# Side-chain changes in an antibody Fv directed at an Anoplophora odorant-binding protein

The site on this Anoplophora odorant-binding protein posed a problem of charge and solvation. It was mostly helical and rich in aspartate and glutamate, with lysines, glutamines and a few nonpolar side chains among them. Covering such a surface strips water from charged groups, a cost that new interactions must repay.

Target sequence: MKFLVVLACFIVLSSSLDQDFKEKFMQQMEEYGTKCIDEVHATDADIAELVAHKVPPTSHEAKCLIFCIHKSFKMMTEDGNPNTEGVLQLMAPLKETDSDIYEKFLKIAEKCSNSLEKDDDHCVTASNWAACGINEAKAMGMPDDLFQM

Starting Fv: VH: QVQLQQSGPGLVKPSQTLSLTCGISGDSGRVIITYDNWLRQSPSRGLEWLGRTLFNGSVTNDYAVSMKSRITINPDTSRNQFSLQLNSVTPEDTAVYYCARLARIFSENKWTLFAVWGRGTLVTVSS VL: QSVLTQPPSASGTPGQRVTISCSGSSSNTEIGSVNWYQQVPGKPPKLLIYYNDRRPSGVSDRFSGSKSGTSASLAISGLQSEDEADYYCEARDFSLRQNVFGGGTKLTVL

Backbone model:
Amino acid sequence: MKFLVVLACFIVLSSSLDQDFKEKFMQQMEEYGTKCIDEVHATDADIAELVAHKVPPTSHEAKCLIFCIHKSFKMMTEDGNPNTEGVLQLMAPLKETDSDIYEKFLKIAEKCSNSLEKDDDHCVTASNWAACGINEAKAMGMPDDLFQM
Amino acid sequence: QVQLQQSGPGLVKPSQTLSLTCGISGDSGRVIITYDNWLRQSPSRGLEWLGRTLFNGSVTNDYAVSMKSRITINPDTSRNQFSLQLNSVTPEDTAVYYCARLARIFSENKWTLFAVWGRGTLVTVSS
Amino acid sequence: QSVLTQPPSASGTPGQRVTISCSGSSSNTEIGSVNWYQQVPGKPPKLLIYYNDRRPSGVSDRFSGSKSGTSASLAISGLQSEDEADYYCEARDFSLRQNVFGGGTKLTVL
Repeated sequence: MKFLVVLACFIVLSSSLDQDFKEKFMQQMEEYGTKCIDEVHATDADIAELVAHKVPPTSHEAKCLIFCIHKSFKMMTEDGNPNTEGVLQLMAPLKETDSDIYEKFLKIAEKCSNSLEKDDDHCVTASNWAACGINEAKAMGMPDDLFQM
Repeated sequence: QVQLQQSGPGLVKPSQTLSLTCGISGDSGRVIITYDNWLRQSPSRGLEWLGRTLFNGSVTNDYAVSMKSRITINPDTSRNQFSLQLNSVTPEDTAVYYCARLARIFSENKWTLFAVWGRGTLVTVSS
Repeated sequence: QSVLTQPPSASGTPGQRVTISCSGSSSNTEIGSVNWYQQVPGKPPKLLIYYNDRRPSGVSDRFSGSKSGTSASLAISGLQSEDEADYYCEARDFSLRQNVFGGGTKLTVL
């Protein structure tokens, strides 16, 4: 469950995060993930690549799935740009409940947004941004259960 | 598949503690998270969520705001059970009590929700 | 008073389409998922719709769900006598940090 949301928030079913924040995120992910799978015509193979934690994925549909989900969460704009206000709004509840993780997410989002190599294809841009977020979270030693779901 | 079996007394005196147990049998398969709930139903209040216990690295319990001062839900993983304790009961606590397991599943590239309810236990609070 | 508001009753004739509304708020139905339960008299509730609009295996495609803003709707097409039951909506309220149910709608098939 970490394949599409790792970049902006790393909000997986971690035991260390506030349960209501995870519940809300998971409900939204279930809605947006289903809608986006239909929208980009992702196949079972495309989804399986992401479930296997291959980010960036090789399939274009899988990259577009990442873009569609980031847009749905308002973490990226339609023009393929990171949306800082959207990320801050999504993460805001963690400021009070999980301040250490909140600060790490903000640092990752800033770093990956500043170093983002944009592509004319927004699906590629979104895939690259997600890959950066995963790599930076690992480099910061964030809990493994943020990635394993 | 998964079945829930409820046990506990059907008659409780006012001011005492209502105790019910829900046993879980069968295999839920590969789940992301499981929620074990207690609910009750009466003509005056309809269907009412009382609280739940869940495990996601650690046990987390949450309770309805109206019940927090009187309720405890306890998981017992060694017996594959979870229990309800409701303290200081009054006749207004008379209801059919249900346990229910809900599970979030990601399988065949789909998010699904599995839900199984116990058959219910009528609990009467009377002197 | 129920956090989620449903009409107390609904009715239709066989073959008709009936809808049942569920009105919530920004802290529950708008930001979260809505589930629907069917309860036949004498039996426990049965999950009918989950995640706003999805059906569990074994539930007829005559049942459908939708959500717009804070309002959710259950639709029953091709109404049949066995559809006569109580129907409940459910959501998580993220401000109260608890699950909430509607008051229920008694559907009568005329």

All structures and outcomes reflected how a predictive model saw the interface, and none was measured in a laboratory. Binder residues carry the prefix HC (heavy chain) or LC (light chain) and are numbered sequentially along each chain. Each mutant was compared with the parent sequence, the best design up to that point.

## 1. LC G32N

LC G32, in CDR-L1, only grazed target Q27 and was changed to asparagine. Predicted binding was sharply reduced, and the mutant could not be placed reliably on the target. The loop may have needed glycine's small size or backbone freedom.

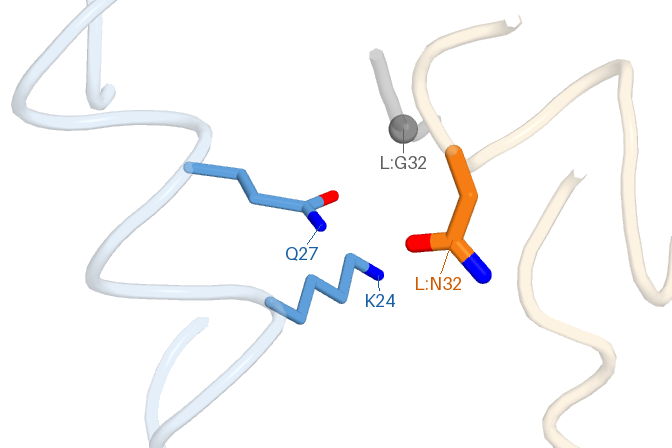
LC G32N is shown with target K24 and Q27, with the old side chain gray, the new one orange and target residues blue. Here and below, any dashes link polar atoms that lie close in one sampled model; the description keeps to bonds found in a majority of the models.

## 2. HC R52Y + HC R104K

Tyrosine replaced HC R52 in CDR-H2, and lysine replaced HC R104 in CDR-H3. Both arginines had formed salt bridges with target E23, and HC R104 had also paired with E30 and lain against M26. The mutant underperformed badly in silico and gave no dependable pose. Weaker pairing with the glutamates was a likely cause, although the two changes could not be separated.

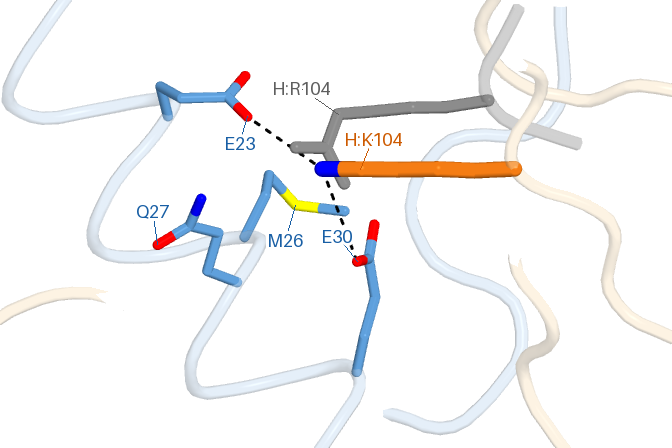
HC R104K is shown with target E23, M26, Q27 and E30.

## 3. HC I33Y

HC I33 in CDR-H1, which made a nonpolar contact with target M26, became tyrosine. The predicted effect was strongly negative. No reliable complex emerged, perhaps because the larger ring and its hydroxyl fitted poorly where isoleucine had met the methionine.

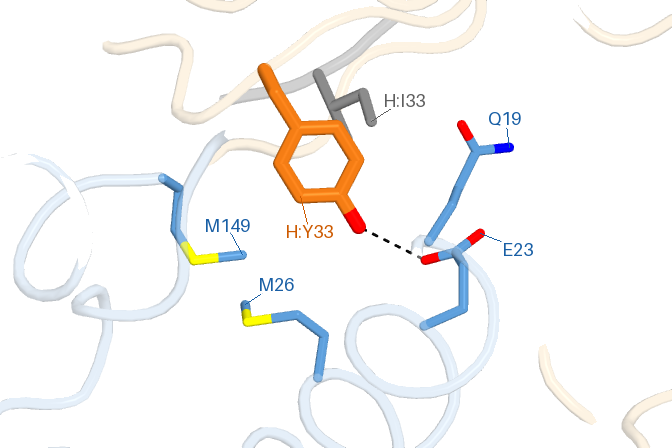
HC I33Y appears with target Q19, E23, M26 and M149.

## 4. HC W111H

Histidine replaced HC W111, a CDR-H3 residue that rested against target F3, E30 and G33. The change was predicted to impair binding severely, and the binding geometry became uncertain. A glycine leaves a flat patch on a helix, which the broad indole probably covered better than a smaller, more polar imidazole could.

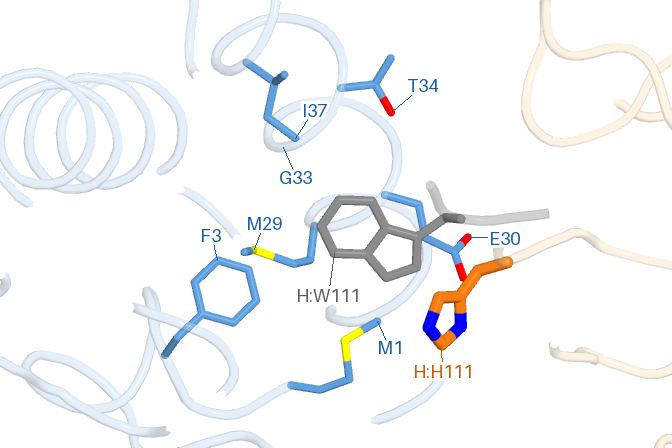
HC W111H is overlaid on the parent's pose, with target M1, F3, M29, E30, G33, T34 and I37.

## 5. HC N56L + LC I31Q

HC N56 in CDR-H2, which brushed target L13, S15, Q19 and K22, became leucine. LC I31 in CDR-L1, which lay against target K24, became glutamine. Predicted binding was essentially unchanged, and the parent sequence was retained.

HC L56 packed against target K22 and formed a backbone hydrogen bond with it, while LC Q31 scarcely reached K24. Elsewhere, HC T60 gained a hydrogen bond to target Q19, and HC R104 gained contact with Q27 but lost its bridge to E23. The backbone hydrogen bond between LC S33 and target Q27 also disappeared, as did the contact of LC F94 with E23. Gains and losses appeared to cancel.

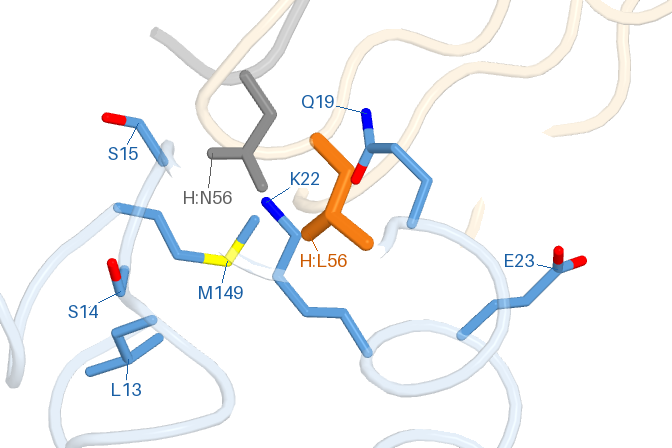
HC N56L is shown with target L13, S14, S15, Q19, K22, E23 and M149.

## 6. HC N109D

HC N109 in CDR-H3 hydrogen-bonded to target D44 and packed against both D44 and I47. When it became aspartate, predicted binding was greatly reduced and no trustworthy pose remained. The two side chains are nearly identical in shape, so repulsion between the new carboxylate and target D44 was the simplest explanation.

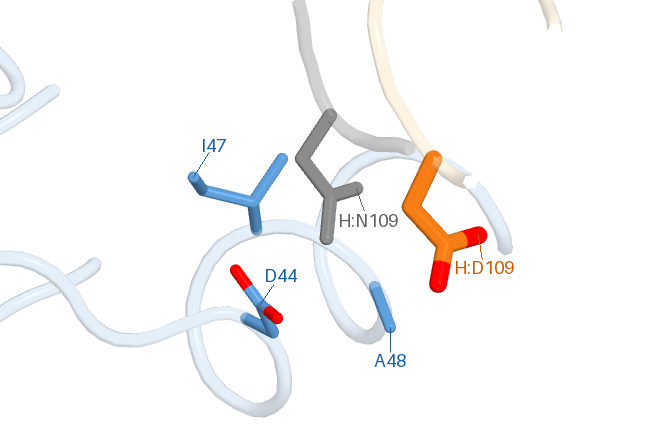
HC N109D is overlaid on the parent's pose, with target D44, I47 and A48.

## 7. LC I31R

Arginine replaced LC I31, the CDR-L1 residue lying against target K24. This mutant underperformed by a wide margin in silico, and its contacts could not be assigned. Neutral glutamine had been tolerated here in a double mutant, which suggested that a long, positively charged side chain was unwelcome beside the lysine.

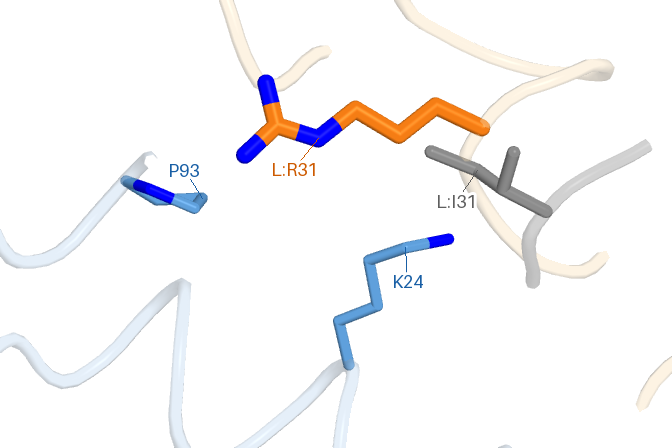
LC I31R appears with target K24 and P93.

## 8. HC R104H

HC R104, which bridged target E23 and E30 and contacted M26, was changed to histidine. The predicted effect was large and negative, with no well-defined complex. Histidine is shorter and mostly uncharged at neutral pH, so it probably could not sustain those salt bridges. The earlier lysine mutant was compatible with a need for arginine itself, but its second change left that question open.

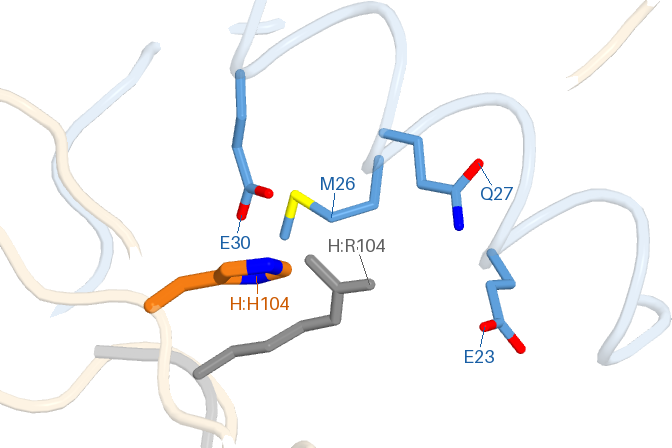
HC R104H is shown with target E23, M26, Q27 and E30.

## 9. HC L54V + LC F94Y

Valine replaced HC L54 in CDR-H2, which touched target Q19. Tyrosine replaced LC F94 in CDR-L3, which sat against target D20, E23 and K24. Together the changes were predicted to impair binding heavily, leaving the Fv without a dependable placement. Valine may have fallen short of its partner, or the added hydroxyl may have been crowded among the charged side chains.

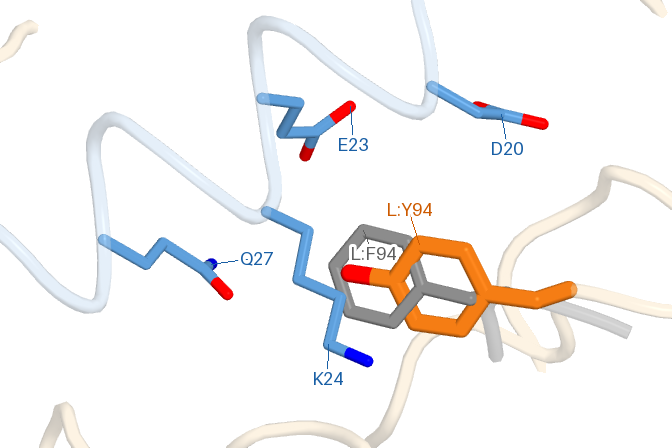
LC F94Y appears with target D20, E23, K24 and Q27.

## 10. HC N109M

Methionine replaced HC N109, the CDR-H3 residue that hydrogen-bonded to target D44 and touched I47. The mutant outperformed the parent sequence in silico and took its place.

HC M109 gave up the hydrogen bond but packed against target D44, I47 and now A48. Its flexible, uncharged side chain probably covered this partly nonpolar turn of helix more fully, without the repulsion inferred for aspartate.

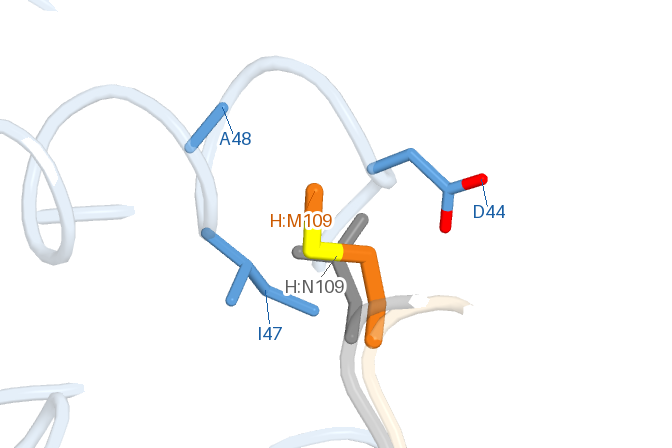
HC N109M is shown with target D44, I47 and A48.

## 11. HC K110R

The neighboring CDR-H3 residue, HC K110, had no consistent contact with the target and was changed to arginine. Predicted binding was improved, and the change joined HC N109M in the parent sequence. HC R110 made only a glancing contact with target I47, too little to explain the gain.

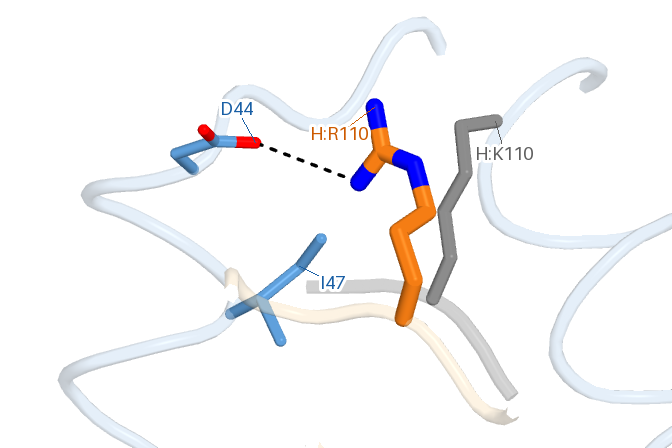
HC K110R is shown with target D44 and I47.

## 12. HC Y35K + LC R97L

HC Y35 in CDR-H1, which leaned on target E23, became lysine. LC R97 in CDR-L3, which formed salt bridges with target D18 and D20, became leucine. Predicted binding was steeply reduced, and no credible pose was obtained. Leucine cannot pair with aspartate, making the lost bridges a plausible cause, but removal of the tyrosine ring may also have contributed.

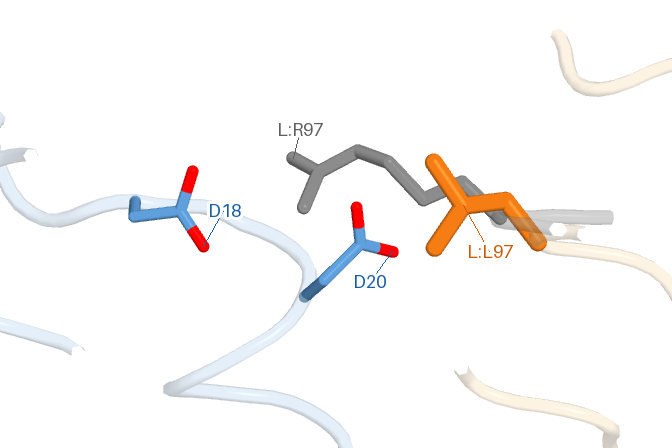
LC R97L appears with target D18 and D20.

## 13. LC R92D + LC R97N

Two CDR-L3 arginines were changed, LC R92 to aspartate and LC R97 to asparagine. Both had paired with target D20, and LC R97 also with D18. The predicted effect was strongly negative, and the interface could not be modelled reliably. Removing two positive charges and adding a negative one probably turned attraction to these aspartates into repulsion, although each change's share was unknown.

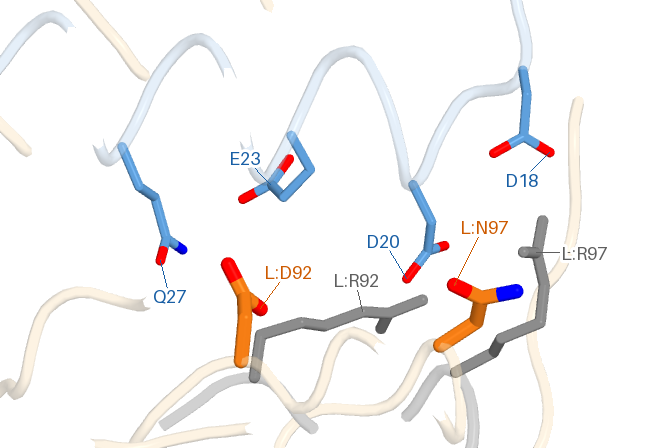
LC R92D + LC R97N is overlaid on the parent's pose, with target D18, D20, E23 and Q27.

## 14. HC M109N

HC M109, which covered target D44, I47 and A48, was returned to asparagine with HC R110 still present. The mutant underperformed in silico, so methionine stayed.

HC N109 regained its hydrogen bond to target D44 but packed only against I47. This supported the inference that broader packing was worth more here than the hydrogen bond.

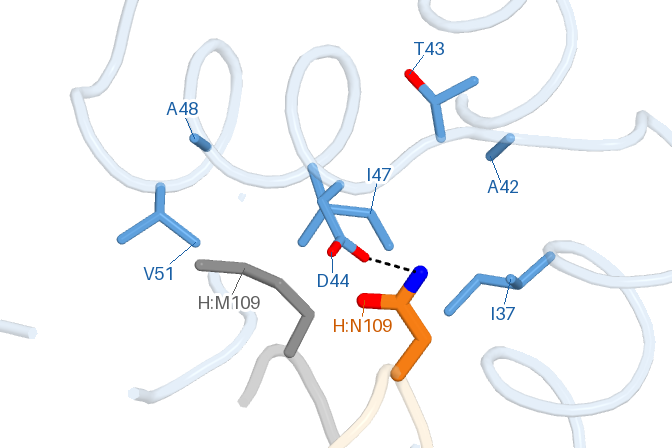
HC M109N is shown with target I37, A42, T43, D44, I47, A48 and V51.

## 15. LC I31D + LC Y51L

Aspartate replaced LC I31, which in this parent only skimmed target K24 and Q28. Leucine replaced LC Y51 in CDR-L2, which lay against target E30 and hydrogen-bonded to it. The pair was predicted to improve binding, and both changes were kept.

LC D31 packed against target K24, formed a salt bridge with it and made a backbone hydrogen bond with Q28. LC L51 lacked tyrosine's hydrogen bond but contacted target E30 and E31. Target E31 also gained a hydrogen bond from LC S33 and a salt bridge from framework residue LC K67. Meanwhile, HC R104 lost its bridge to target E23, and LC F94 its contact with D20.

Charge pairing with target K24 would fit the results for aspartate, glutamine and arginine at LC position 31. However, the smaller leucine might also have let the light chain approach target E31, and neither change was tested alone.

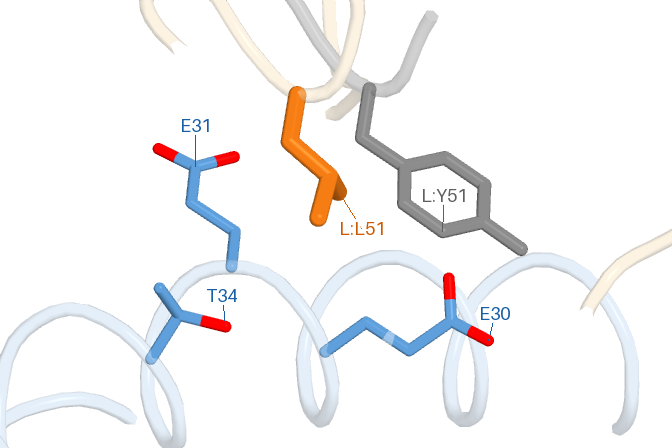
LC Y51L appears with target E30, E31 and T34.

## The final design and the target's preferences

The best design carried HC N109M + HC K110R + LC I31D + LC Y51L. It far outperformed the starting Fv in silico, although its interface was predicted with only moderate confidence. In that model, HC R110 formed a salt bridge with target D44, a possible reason for its earlier benefit. LC R54 also paired with target D38, and LC N52 hydrogen-bonded to E31.

Final Fv: VH: QVQLQQSGPGLVKPSQTLSLTCGISGDSGRVIITYDNWLRQSPSRGLEWLGRTLFNGSVTNDYAVSMKSRITINPDTSRNQFSLQLNSVTPEDTAVYYCARLARIFSEMRWTLFAVWGRGTLVTVSS VL: QSVLTQPPSASGTPGQRVTISCSGSSSNTEDGSVNWYQQVPGKPPKLLIYLNDRRPSGVSDRFSGSKSGTSASLAISGLQSEDEADYYCEARDFSLRQNVFGGGTKLTVL

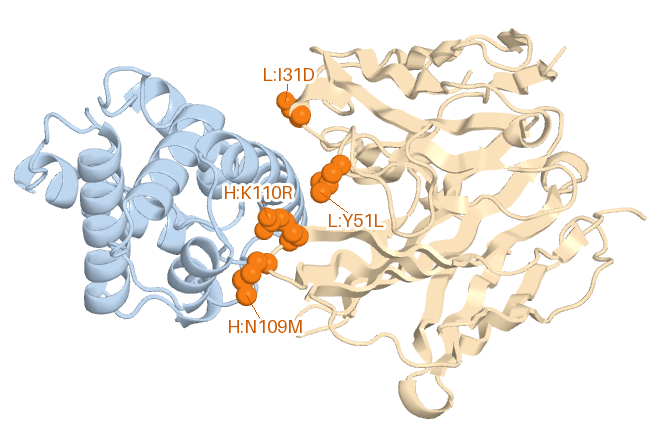
The final complex is shown with the target pale blue, the binder pale orange and side chains that differ from the start as orange spheres.

The predictions favored a binder that matched charge locally. Arginines met most of the engaged acids: LC R92 at target D20, LC R97 at D18 and D20, HC R52 at E23, HC R104 at E30 and HC R110 at D44. Beside target K24 the preference appeared to reverse, with aspartate favored at LC position 31 when accompanied by LC L51.

Among these charges, the favored designs used sizable nonpolar side chains: HC M109 across target D44, I47 and A48, HC W111 over E30 and G33, and LC F94 along E23 and K24. The predictions argued against placing like charges beside target D44 or K24, removing the salt-bridging arginines, shrinking HC W111, or enlarging LC G32 or HC I33.